Side-chain substitutions in a minibinder designed against a Nocardia deazaflavin-dependent oxidoreductase

Target, a nitroreductase family deazaflavin-dependent oxidoreductase from Nocardia (possibly one domain of it): MSGPGAKFLAPVVPFWVVLETTGRHSGQPRRKPLARGITEGTQMLLVSVHGRRADWVRNIEADPRVRLRTGLRWRSGIASVEPLTPQQLERFNDYVRSAASRFAMDGTEQVLVRIDTNSSAR

Starting binder, 91 residues: DDEFEGMTADEFARRMERAYRRSSRRKVRENRRRVERIESLEEVRRVYRRARRALRRRFPPPVREFIEFDPESVDEAYLRRMLRMLLRFLN

Folding the sequences together gives this model.
Amino acid sequence: MSGPGAKFLAPVVPFWVVLETTGRHSGQPRRKPLARGITEGTQMLLVSVHGRRADWVRNIEADPRVRLRTGLRWRSGIASVEPLTPQQLERFNDYVRSAASRFAMDGTEQVLVRIDTNSSAR
Amino acid sequence: DDEFEGMTADEFARRMERAYRRSSRRKVRENRRRVERIESLEEVRRVYRRARRALRRRFPPPVREFIEFDPESVDEAYLRRMLRMLLRFLN
């Protein structure tokens, strides 16, 4: 007896997520699709291959409160920016690793963005 | 029923790599010279915005994130390098 809902949840994980930051000049929400990173418990790890040249990273540095959409669910979180190490990068999928390699430039510090998705509790 | 995207992050990576490798060394050199001949920063920005618009039609959003940014937020040398990268993905 195979239930009709047995195929209801093929776990479709889109290869991207949507990050919402607060625009540092406008104060308005800014949404940007980003390559899916690594989930570690309540944390999502993302890479900025442009480092702090990326607007979404600059927005985080001005206001670390973010919202993150994975699949159909939005969650609030607190983001932090740290240097991207080669060991961390090796854990990412081929897409992220290839992008980081291709956009490596002298003098550009690529960064890891760590988003702690938590309750909105203070 | 996976017709929507049907594509994993690794499959996207392989497609991106194929597009990147499709450019011959000759074409890469020609694009570098084209970008180097652009005389003003405002013209570099204009050409960059045009290339970005073309790429938005060809690639899904996460690829765009890695190859587009605000051309007014970076120095000219970085912008010229990124324009050469955009042109490679268009070829």

The site on the target combined hydrophobic side chains (Phe15, Trp16, Pro33, Ala35, Tyr95, Phe103 and Met105) with polar and charged ones (Lys32, His50, Arg53, Asp55, Asp94 and Arg102). The binder met it with helices 1, 4 and 5 and the loop between the latter two. All structures and binding outcomes here were computed, and none was measured. Each variant was made from, and compared with, the best design so far, called the incumbent. Substitutions always refer to the binder.

Binding was evaluated for Met7Gln with Ala9Leu, which together neither helped nor hurt in the prediction. In the binder's opening loop, Met7 had only grazed target Phe15, and glutamine made no lasting contact. On helix 1, Leu9 exchanged target Asn93 for Phe15 and Tyr95, but binder Phe12 lost those same two rings and Ala13 lost target Asp94. The gains and losses may have cancelled, and the pair was not kept.

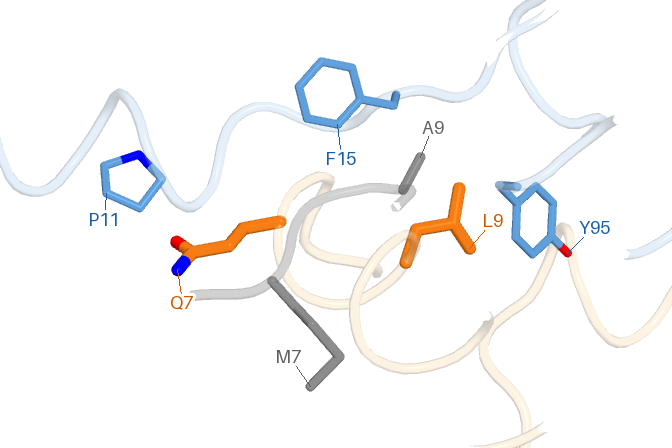
Met7Gln and Ala9Leu near target Pro11, Phe15 and Tyr95, with the old binder laid onto the new pose, old side chains in gray, new ones in orange and target residues in blue. Here and below, any dashes link polar atoms that lie close in one sampled model; some don't hold up in repeat predictions, and the text doesn't count them.

Predicted affinity after Tyr20Trp was essentially unchanged. Both rings lay against target Arg102 from helix 1. Aromatic faces suit an arginine, but the larger ring found no additional partner, and tyrosine stayed.

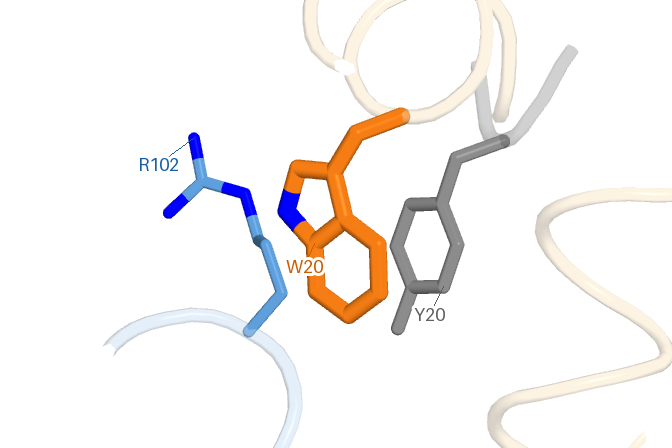
Tyr20Trp beside target Arg102.

The Ala13Arg, Met16Lys form was predicted to grip the target about as tightly as the incumbent. On helix 1, Arg13 gave up alanine's packing against target Asp94 and Tyr95, while Lys16 brushed Tyr95, as methionine had, and also Ser98. The binder shifted, bringing its Glu65 against target Trp56, breaking its Glu17 salt bridge to target Arg102 and placing its Arg88 near that same positive charge. These contacts did not explain the even result. Neither substitution was kept.

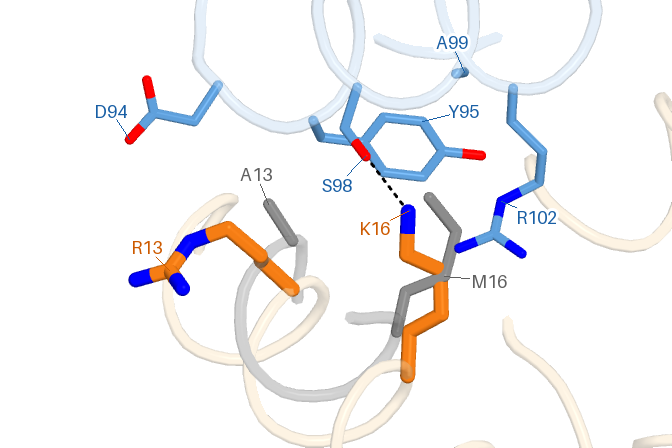
Ala13Arg and Met16Lys with target Asp94, Tyr95, Ser98, Ala99 and Arg102.

Binding was evaluated for Tyr78Trp, which hurt it in the model. Tyr78, on helix 5, had hydrogen-bonded to target His50 and packed against His50, Arg53 and Met105. The variant could not be placed reliably on the target, so its contacts were unknown. Tryptophan is bulkier and lacks the hydroxyl, and either difference could have spoiled the fit. Tyrosine was retained.

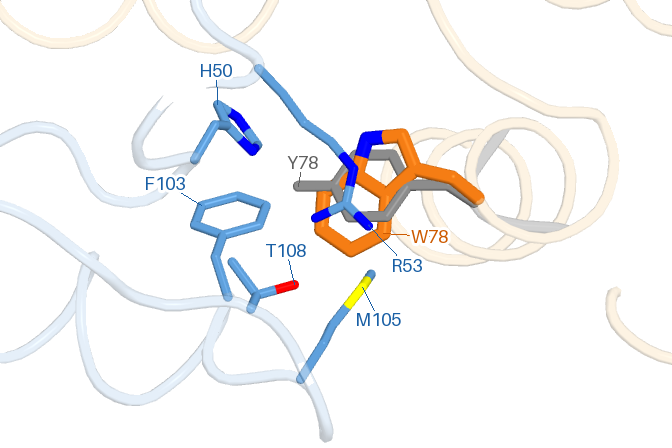
Tyr78Trp laid onto the earlier pose, among target His50, Arg53, Phe103, Met105 and Thr108.

Predicted affinity after Phe69Leu improved. In the loop after helix 4, phenylalanine had touched only target His50, whereas leucine packed against both His50 and Arg53. The smaller, branched side chain probably settled more easily against the histidine ring and the aliphatic part of the arginine. This variant became the incumbent.

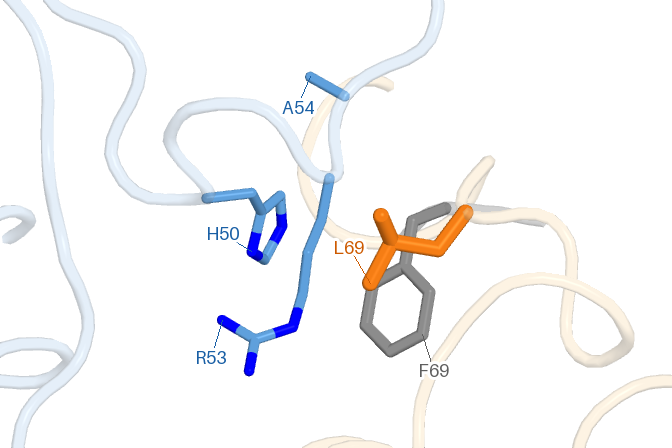
Phe69Leu beside target His50, Arg53 and Ala54.

The Phe12Met, Glu68Ala form was predicted to grip more tightly. In the incumbent, Phe12 of helix 1 had packed only on target Tyr95, and the flexible methionine reached Phe15 as well. Ala68, on helix 4, gave up a salt bridge to target Lys32 and had no steady partner. That bridge was evidently dispensable here, although the gain could not be assigned to either substitution alone. Both were carried forward.

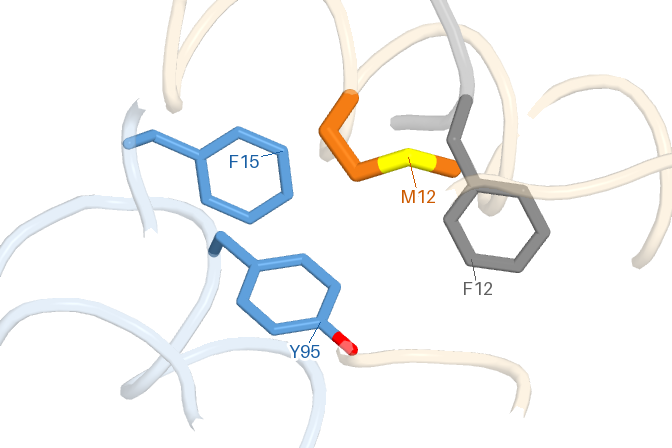
Phe12Met beside target Phe15 and Tyr95.

Binding was evaluated for Leu69Phe, which hurt it severely in the prediction. The restored phenylalanine kept target His50 but lost Arg53, mirroring the earlier change. Leucine was thus favored in two backgrounds, consistent with a need to fit against both target residues, and it stayed.

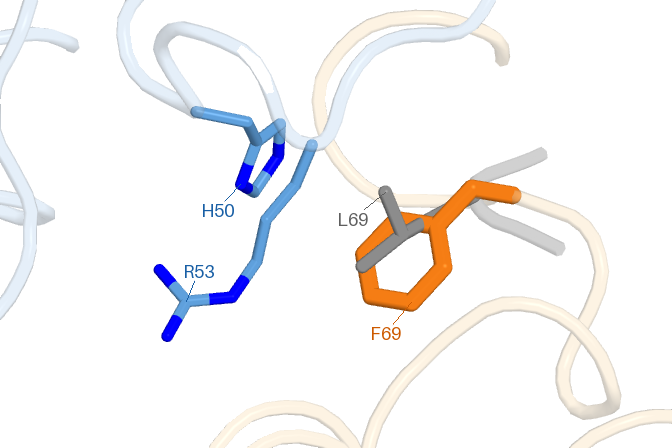
Leu69Phe beside target His50 and Arg53.

Predicted affinity after Met7Glu with Pro60Arg was sharply reduced. Loop residue Met7 had skimmed target Phe15, and Pro60 of helix 4 had packed against it. The variant yielded no trustworthy pose. Two charges beside a hydrophobic ring, or the loss of proline's backbone constraint, could have been responsible, and the pair was discarded.

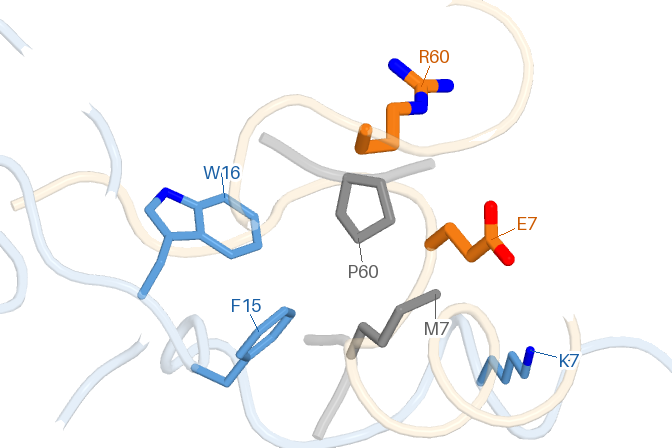
Pro60Arg and Met7Glu laid onto the earlier pose, near target Lys7, Phe15 and Trp16.

The Asp2Glu form was predicted to hold the target about as tightly as before. Neither acid made a persistent contact from the opening loop, so an extra methylene presumably had little to act on. The incumbent stood.

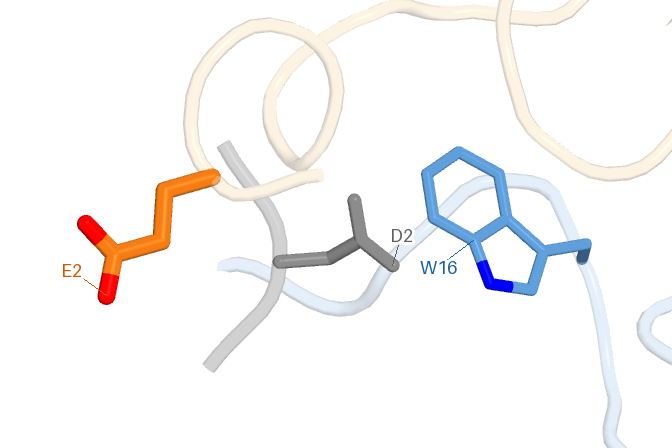
Asp2Glu shown with target Trp16.

Binding was evaluated for Glu65Phe, which hurt it greatly in the model. Glu65, on helix 4, had packed against target Lys32 and formed a salt bridge with it. Phenylalanine lay on target Pro33 instead, the binder moved, and its Pro61 lost target Trp16. With Glu68 already gone, removing another acidic partner of Lys32 may have been costly, as may the ring's bulk. Glutamate was retained.

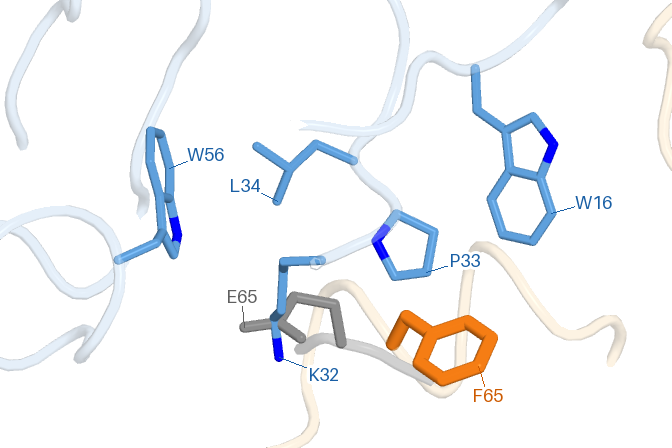
Glu65Phe among target Trp16, Lys32, Pro33, Leu34 and Trp56.

Predicted affinity after Tyr20Phe with Asp75Asn was reduced. Phe20 still rested on target Arg102, and binder Glu17 gained a hydrogen bond to target Ser98. In the loop before helix 5, however, neutral Asn75 lost the salt bridge that aspartate had made with target Arg53. That loss was the likelier cause, though it was not tested alone. Neither substitution was adopted.

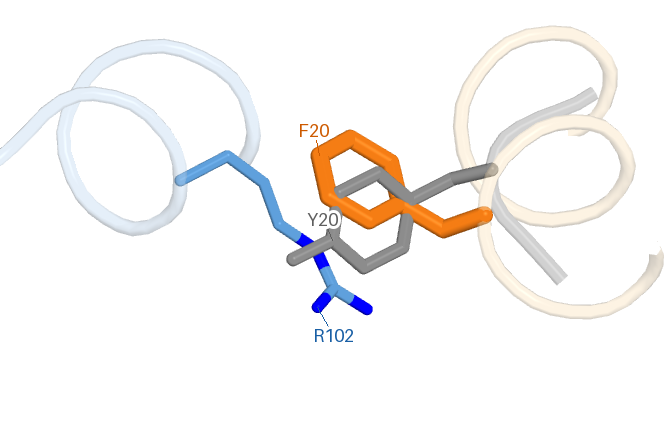
Tyr20Phe beside target Arg102.

The Met7Leu form was predicted to grip about as tightly as the incumbent. Leucine turned a glancing contact with target Phe15 into true packing, and the backbone of binder Val63 gained a hydrogen bond to target Tyr95. The added contacts brought no clear benefit, and methionine stayed.

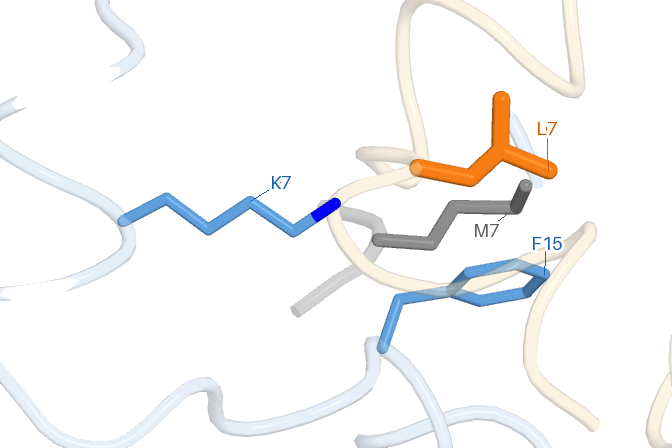
Met7Leu near target Lys7 and Phe15.

Binding was evaluated for Phe4Trp with Tyr78Lys, which together hurt it severely in the prediction. Phe4, in the opening loop, had scarcely met target Trp16, whereas Tyr78 had hydrogen-bonded to target His50 and packed on His50, Arg53, Met105 and Thr108. No reliable complex emerged. Lysine removed the ring and would bring a positive charge near Arg53, making it the stronger suspect, though Trp4 could have contributed. The pair was dropped.

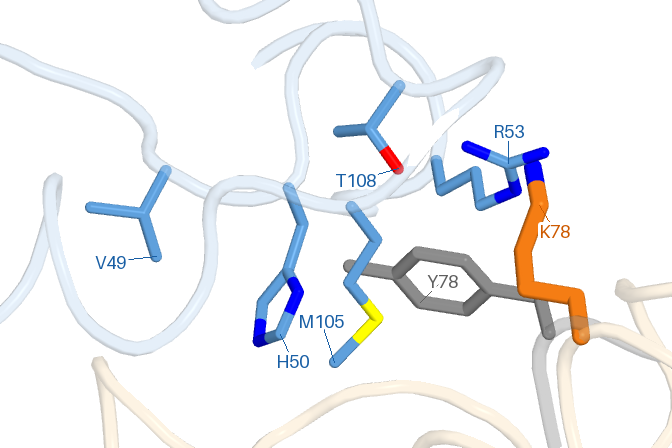
Tyr78Lys laid onto the earlier pose, among target Val49, His50, Arg53, Met105 and Thr108.

Predicted affinity after Phe4Ile with Glu17Lys was lower. Position 4 remained marginal, with isoleucine brushing target Phe15 as well as Trp16. On helix 1, Lys17 lay against target Arg102, replacing a salt bridge with neighboring like charges. Binder Met16 gained target Ala99, while binder Pro62 lost target Leu34. The charge reversal was a plausible but unisolated cause, and the incumbent stood.

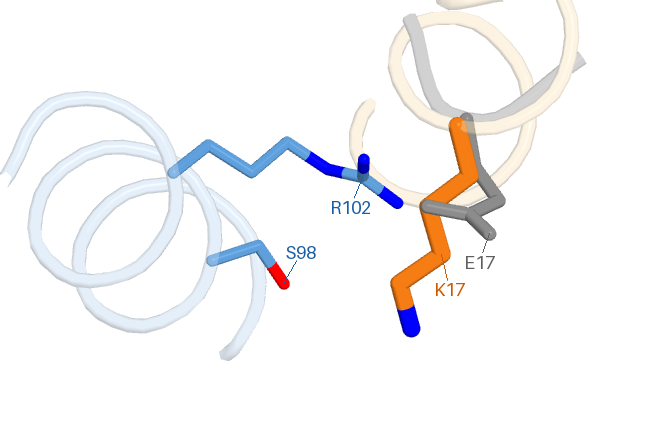
Glu17Lys beside target Ser98 and Arg102.

The Ala9Leu form was predicted to grip less tightly. Leucine kept alanine's contacts with target Phe15 and Asn93 and added Tyr95, so the contacts alone did not explain the decline. The substitution had been neutral alongside Met7Gln in the starting design, suggesting that its effect depended on its neighbors. Alanine was retained.

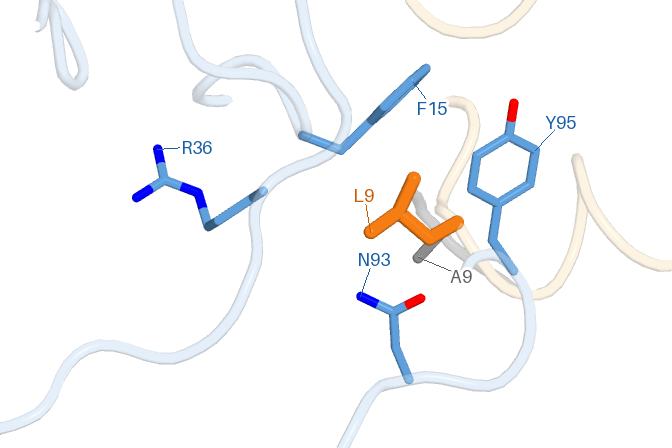
Ala9Leu among target Phe15, Arg36, Asn93 and Tyr95.

Binding was evaluated for Arg64Leu, which helped it in the prediction. Arg64, on helix 4, had no stable partner, whereas leucine packed against target Phe15, Trp16, Pro33 and Ala35, a hydrophobic patch well suited to it. The pose shifted, with binder Pro61 leaving target Pro33 and binder Pro62 leaving Phe15 and Trp16. Meanwhile binder Met16 gained target Ser98 and Ala99, and binder Glu65 gained target Val49. Leucine appeared to take over the patch from the prolines, and it was kept.

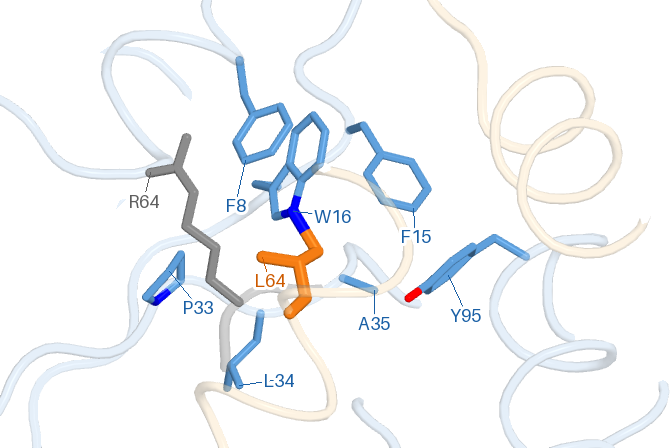
Arg64Leu among target Phe8, Phe15, Trp16, Pro33, Leu34, Ala35 and Tyr95.

The best design overall carried Phe12Met, Arg64Leu, Glu68Ala and Phe69Leu. It was predicted to bind far better than the starting design, with a confidently modelled interface.

Final binder: DDEFEGMTADEMARRMERAYRRSSRRKVRENRRRVERIESLEEVRRVYRRARRALRRRFPPPVLEFIALDPESVDEAYLRRMLRMLLRFLN

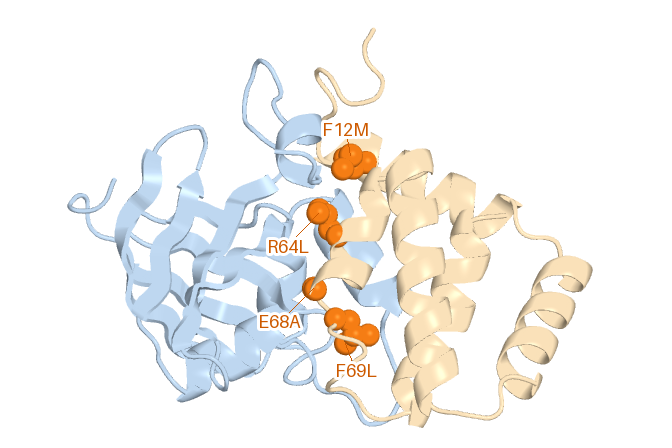
The whole final complex, with the target in pale blue, the binder in pale orange and side chains that differ from the start as orange spheres.

The predictions favored well-fitted aliphatic side chains at binder positions 64 and 69: leucine on the target's Phe15, Trp16, Pro33 and Ala35 patch, and leucine against its His50 and Arg53. Methionine at 12, spanning target Phe15 and Tyr95, was favored jointly with alanine at 68. Position 78 was best left as tyrosine, offering target His50 both packing and a hydrogen bond. Binder Phe66, Met82 and Met85 covered target Phe103, although they were never varied.

The predictions also favored keeping binder Glu17 and Asp75 opposite target Arg102 and Arg53, on the evidence of paired substitutions, while both tyrosine and tryptophan served at position 20. Glutamate was preferred to phenylalanine at 65 while it paired with target Lys32, and in the final pose it hydrogen-bonded instead to target Tyr95 and, through its backbone, His50. The changes to avoid were phenylalanine at 65 or 69, tryptophan at 78, leucine at 9 and, less certainly, lysine at 17 or 78 and new charges at 7 and 60 beside target Phe15. Added bulk or contact did not by itself improve predicted binding.